The starting design is an antibody Fv modelled against ferrous iron transport protein A from an Ignavibacteria bacterium. All structures and binding effects here come from computation, not measurement.

Target: MSLTEAYPEKKLRIVEIRSGREARRKLNAMGLHIDDFIIKLNSSKNGPVLLKNAFQDSQILAIGHNLAQKIFVEYE

Starting design: VH: EVQLQQSGAELVRPGALVKLSCKASGFTFTDHSMHWVKQRPEQGLEWIGWIFIEHGITIYDPRFRGKASITADTSSNTAYLQLSSLTSEDAAVYYCATAGSGYFRTLDYWGQGTTLTVSA VL: DIQMTQSPSSLFASLGGKVTITCKASQDIEKFLAWFQHKPGKGPRLLIHYASTLQPGIPSRFSGSGSGRDYSFSISNLEPEDIATYYCLQNANGRTFGGGTKLEIK

Numbering runs sequentially along each chain, and residues without a VH or VL label are the target's. VH CDR2 lies across strand residues Ile39 and Lys52 and reaches Lys11, while CDR3 meets Tyr7 and Pro8. VH Ser33, VH His35 and VL Arg95 surround Glu9, and VL holds the loop from Asn42 to Asn46. Each round mutates the incumbent, the best design so far.

## Round 1

How would you rate isoleucine in place of VH Arg105, with aspartate in place of VL Phe32?

Prediction: Harmful, most likely. The arginine hydrogen-bonds to Pro8's backbone, which isoleucine's side chain cannot do, and the phenylalanine rests against Ser43. The variant has no reliable pose to show which loss matters.

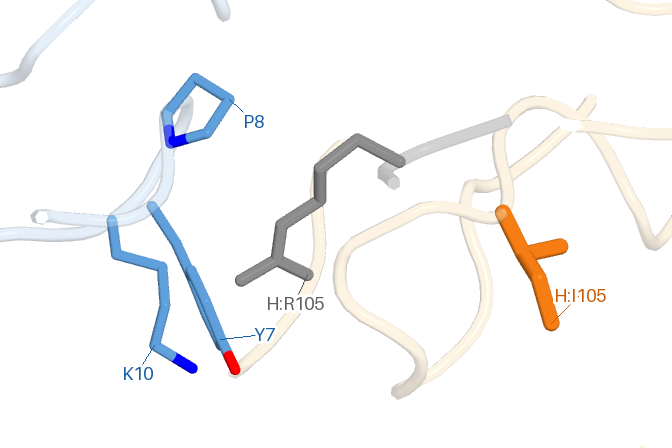
Isoleucine in place of VH Arg105, overlaid near Tyr7, Pro8 and Lys10, with old side chains gray, new ones orange and target residues blue. Throughout, dashed lines are the polar contacts of just the one model drawn; the text follows the consensus of the predictions, so the two can differ.

## Round 2

Could arginine in place of VH His55, with aspartate in place of VL Phe32, tighten the hold?

Prediction: No, a looser hold. The histidine hydrogen-bonds to Lys11 and touches the target's Ala54 and Phe55. Arginine might repel that lysine, but the pose is uncertain and the aspartate may share the blame.

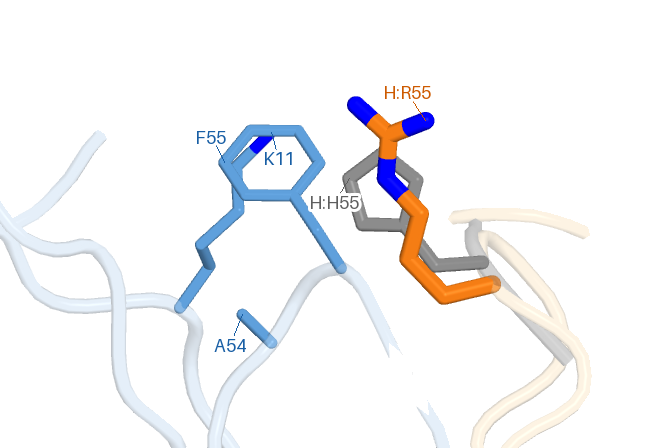
Arginine in place of VH His55, near the target's Lys11, Ala54 and Phe55.

## Round 3

How do aspartate in place of VH Phe52 and leucine in place of VH Arg105 change binding?

Prediction: They erode it. No dependable pose emerges, but losing the ring against Lys10, Lys11 and Ile39, or the bond to Pro8, could be responsible.

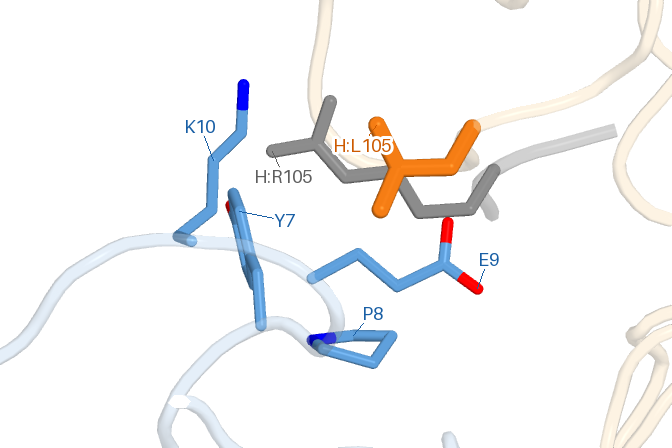
Leucine in place of VH Arg105, near Pro8 and Lys10.

## Round 4

Is it true that tyrosine in place of VH Asp31, with leucine in place of VL Glu30, would impair recognition?

Prediction: Not true; recognition stays about steady. The binder sits differently, however. Position 30 trades hydrogen bonds to Ser44, Lys45 and Asn46 for packing against Tyr7 and Tyr75, while position 31 grazes Asp57 instead of Lys10. The incumbent stays.

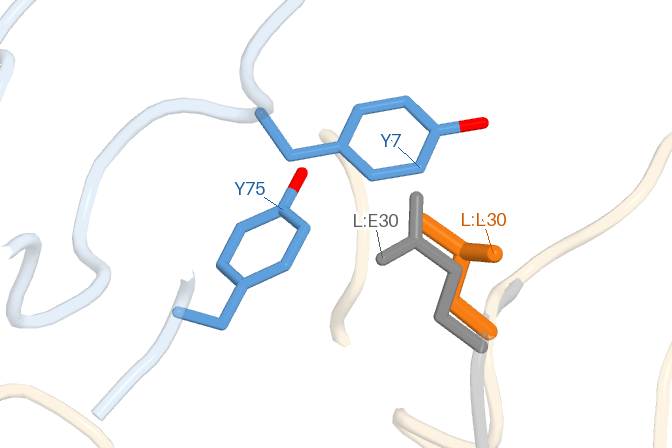
Leucine in place of VL Glu30, near Tyr7 and Tyr75.

## Round 5

What is the expected effect of proline in place of VH Tyr103?

Prediction: Enhanced binding. Proline keeps the contact with Tyr7 and gives up Lys45. Its ring restricts the backbone, so it may steady CDR3. This becomes the incumbent.

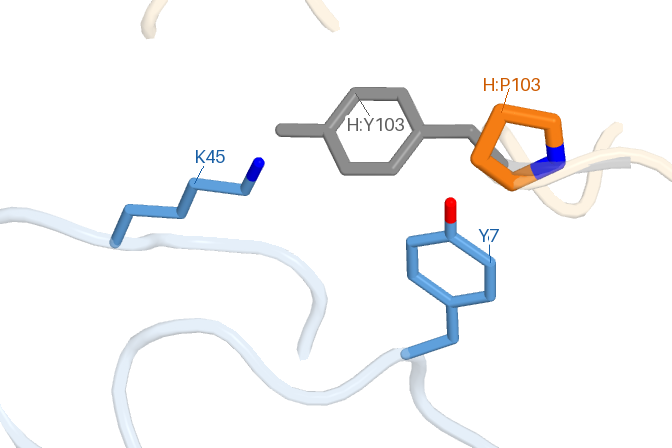
Proline in place of VH Tyr103, with Tyr7 and Lys45.

## Round 6

How would you rate leucine in place of VH Trp50, with isoleucine in place of VH Pro103?

Prediction: Harmful, most likely. Isoleucine still meets Tyr7, but leucine only grazes Glu9, where the larger tryptophan covers Glu9 and Leu41. Despite some new packing, the VH Ser33 bond to Glu9 and the VH Glu54 salt bridge to Lys11 disappear.

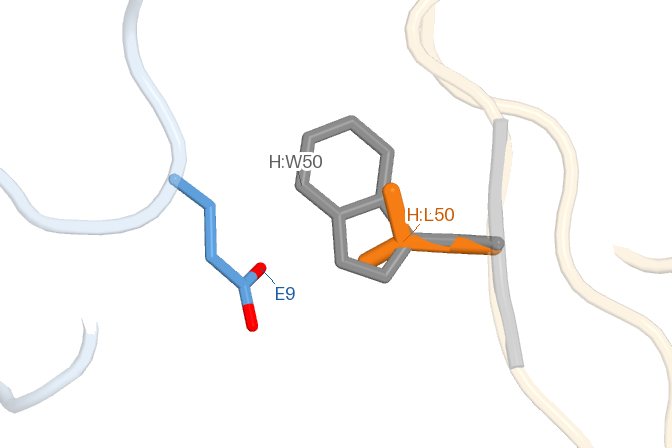
Leucine in place of VH Trp50, near Glu9.

## Round 7

Could arginine in place of VH Phe52 tighten the hold?

Prediction: No, a far looser hold. The phenylalanine lies against Lys11 and Ile39, and the variant finds no convincing pose. Together with round 3, this suggests the site prefers a nonpolar ring to either charge.

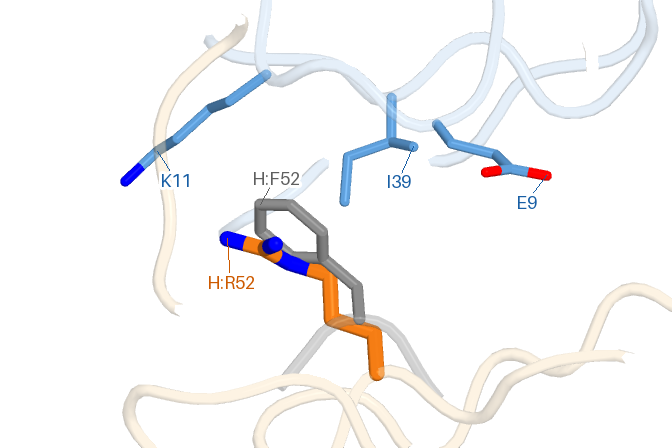
Arginine in place of VH Phe52, near Glu9, Lys11 and Ile39.

## Round 8

How do threonine in place of VH Ile57 and leucine in place of VL Asn91 change binding?

Prediction: They erode it. Leucine preserves the backbone bond to Ser43. The smaller threonine meets only Lys52, leaving Ile39, Ala54, Gln56 and Asp57. Bonds from VH His55 to Lys11 and VH Thr58 to Lys52 also go, suggesting a less snug CDR2.

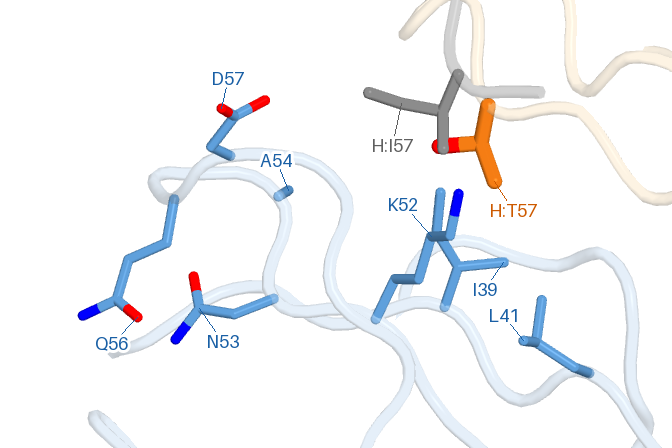
Threonine in place of VH Ile57, near Ile39, Lys52 and Ala54.

## Round 9

Is it true that phenylalanine in place of VH His55, with proline in place of VH Phe104, would impair recognition?

Prediction: Not true; recognition improves. Position 55 exchanges its hydrogen bond for packing against Lys11, Phe37 and Ile39, a largely nonpolar surface suited to phenylalanine. Proline meets Lys10, where its predecessor had no lasting contact. Either may help, and both enter the incumbent.

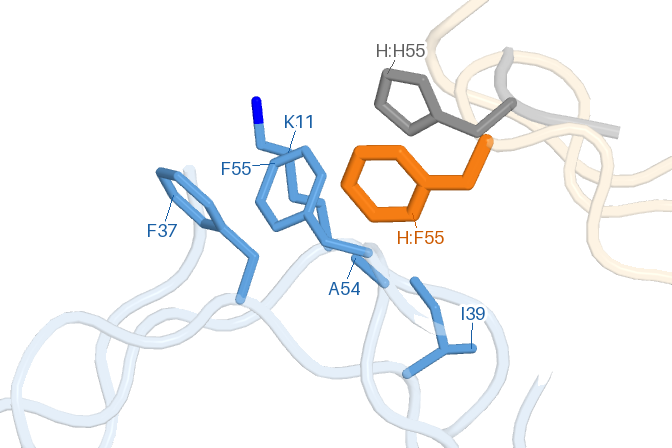
Phenylalanine in place of VH His55, near Lys11, Phe37 and Ile39.

## Round 10

What is the expected effect of glutamine in place of VH Asp31, with proline in place of VH Ile53?

Prediction: Enhanced binding. Neither original residue holds the target, and afterwards only glutamine brushes Glu76. The benefit may be indirect: VH His32 gains a hydrogen bond to Lys10, while VH Trp50 and VH Ile57 now meet Ile39. Both mutations are carried forward.

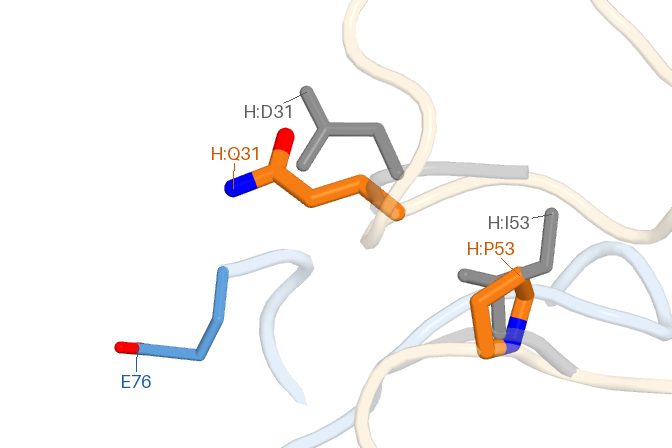
Glutamine in place of VH Asp31 and proline in place of VH Ile53, with Glu76.

## Round 11

How would you rate tryptophan in place of VH Gly102, with isoleucine in place of VH Pro104?

Prediction: Very harmful, most likely. The pose changes, losing glycine's backbone bond to Lys10 and proline's packing against Tyr7, Pro8 and Lys10. Tryptophan finds no stable partner and isoleucine just skims Glu9, so this loop may need compact residues.

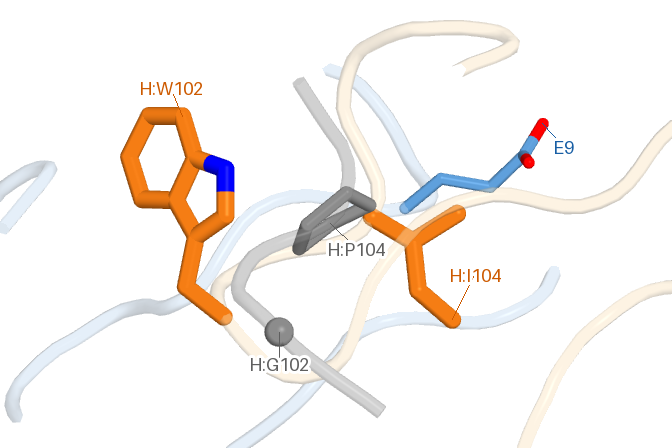
Tryptophan in place of VH Gly102 and isoleucine in place of VH Pro104, with Glu9.

## Round 12

Could glutamine in place of VH Thr58, with glutamate in place of VH Ser101, tighten the hold?

Prediction: No, the hold stays similar. Position 58's backbone bond to Lys52 fades to a light touch, and glutamate, like serine, only brushes Lys10, forming no salt bridge. Neither is kept.

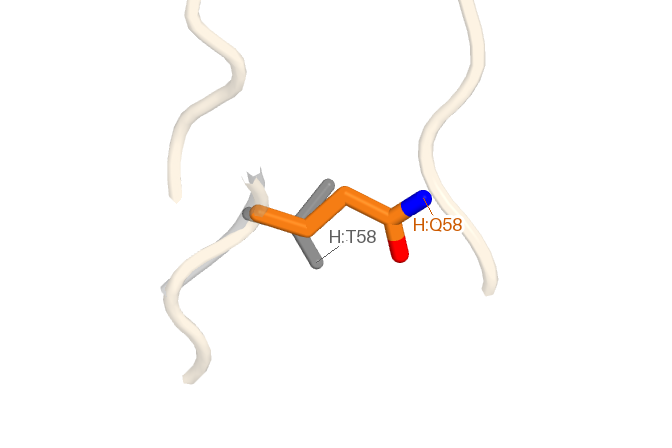
Glutamine in place of VH Thr58.

## Round 13

How do threonine in place of VH Ser33 and glutamine in place of VH Thr58 change binding?

Prediction: They leave it much as is. Threonine retains a hydroxyl and the bond to Glu9, and this time glutamine keeps the backbone bond to Lys52. VH Trp50 replaces VH His35 in bonding to Glu9. The incumbent stays.

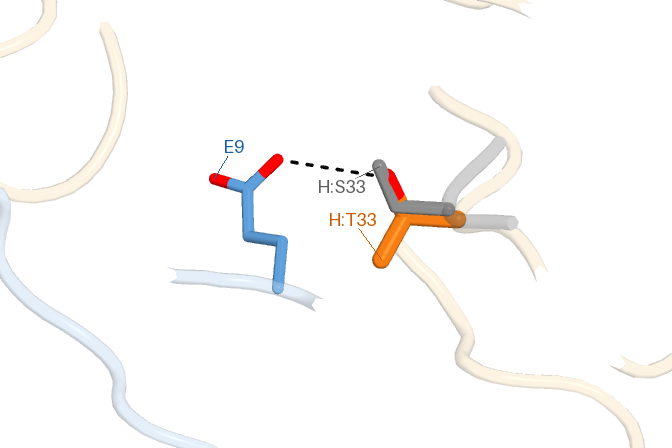
Threonine in place of VH Ser33, beside Glu9.

## Round 14

Is it true that glycine in place of VL Asn91, with aspartate in place of VL Asn93, would impair recognition?

Prediction: True, recognition is impaired. Both the backbone bond to Ser43 and the packing against Asn42 survive, so the contacts leave this unexplained.

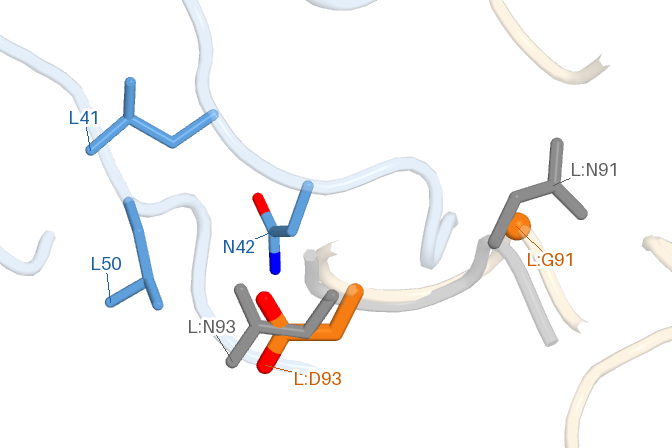
Glycine in place of VL Asn91 and aspartate in place of VL Asn93, near Leu41, Asn42 and Leu50.

## Round 15

What is the expected effect of glycine in place of VH Ser33, with phenylalanine in place of VH Pro104?

Prediction: Diminished binding. Glycine has no hydroxyl for Glu9, and phenylalanine abandons proline's contacts with Tyr7, Pro8 and Lys10. Bonds from VH His35 to Glu9 and VH His32 to Lys10 also vanish.

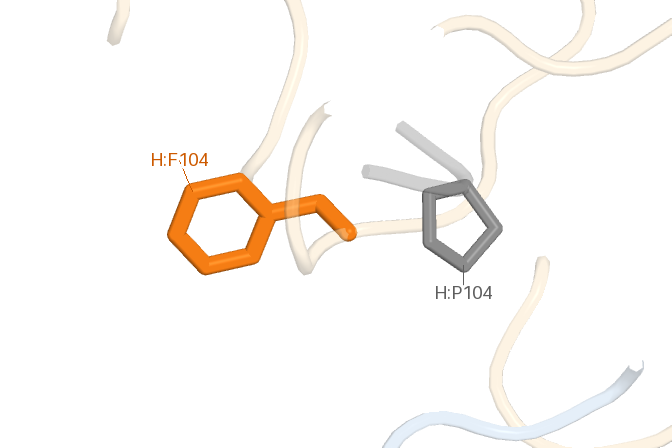
Phenylalanine in place of VH Pro104.

## Round 16

How would you rate glutamate in place of VL Asn91?

Prediction: Neutral, most likely. The bond to Ser43 uses the binder's backbone and persists, which may explain the tolerance, although VH His32 releases Lys10. The mutation is not kept.

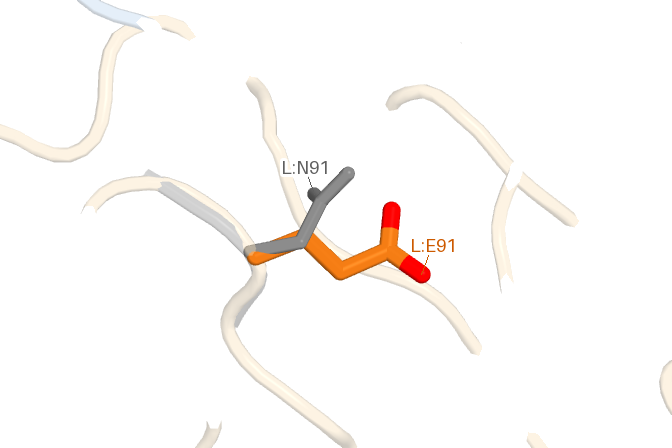
Glutamate in place of VL Asn91.

## Round 17

Could glycine in place of VH Ser33, with isoleucine in place of VH Glu54, tighten the hold?

Prediction: No, a far looser hold. Glycine again lets go of Glu9, and uncharged isoleucine cannot keep the salt bridge to Lys11. Losing both polar anchors plausibly explains the large drop.

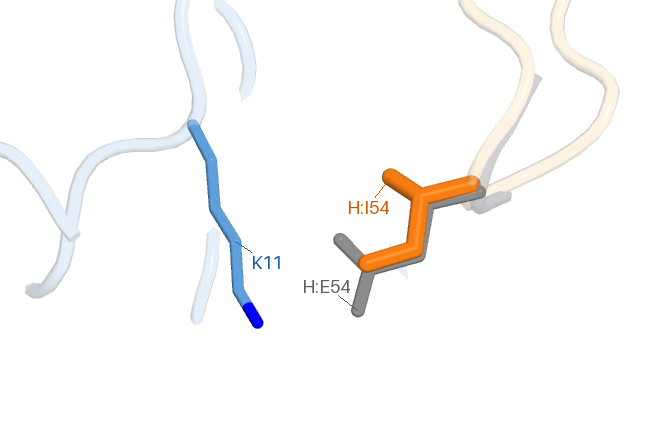
Isoleucine in place of VH Glu54, near Lys11.

## Round 18

How does leucine in place of VL Glu30 change binding?

Prediction: It erodes binding severely. Glutamate hydrogen-bonds to Ser44 and the backbone of Lys45, whereas nonpolar leucine merely skims that loop. In round 4, with a second mutation and another pose, the same leucine found different partners, perhaps masking its cost.

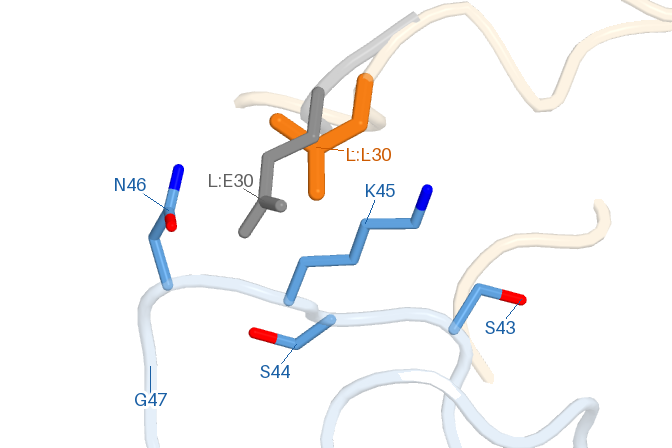
Leucine in place of VL Glu30, near Ser43, Ser44 and Lys45.

## What the target wants

The best design comes from round 10 and carries VH Gln31, Pro53, Phe55, Pro103 and Pro104. Its modelled interface is confident, and it is predicted to bind far better than the start.

Final design: VH: EVQLQQSGAELVRPGALVKLSCKASGFTFTQHSMHWVKQRPEQGLEWIGWIFPEFGITIYDPRFRGKASITADTSSNTAYLQLSSLTSEDAAVYYCATAGSGPPRTLDYWGQGTTLTVSA VL: DIQMTQSPSSLFASLGGKVTITCKASQDIEKFLAWFQHKPGKGPRLLIHYASTLQPGIPSRFSGSGSGRDYSFSISNLEPEDIATYYCLQNANGRTFGGGTKLEIK

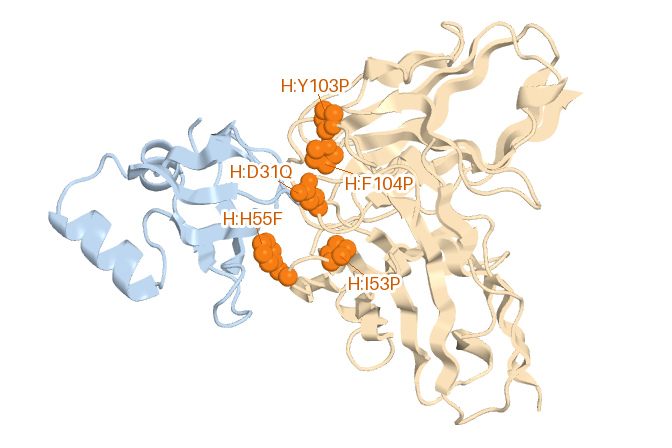
The final complex, with the target pale blue, the binder pale orange and mutated side chains as orange spheres.

The predictions favor a nonpolar VH surface over Ile39, Leu41 and Phe37: aromatic rings at 50, 52 and 55, with isoleucine at 57. Beside Tyr7, Pro8 and Lys10, they favor a compact VH Gly102, Pro103 and Pro104. The favored polar anchors are serine or threonine at VH 33 for Glu9, glutamate at VH 54 for Lys11, and glutamate at VL 30 for Ser44 and Lys45. VH His35 and VL Arg95 also hold Glu9 but were never varied.

The clearest things to avoid are arginine at VH 52 and leucine at VL 30, each predicted to be very costly alone. Paired mutations also caution against shrinking VH 50 or 57, enlarging VH 102 or 104, removing the VH anchors, or replacing VH Arg105 or VL Phe32.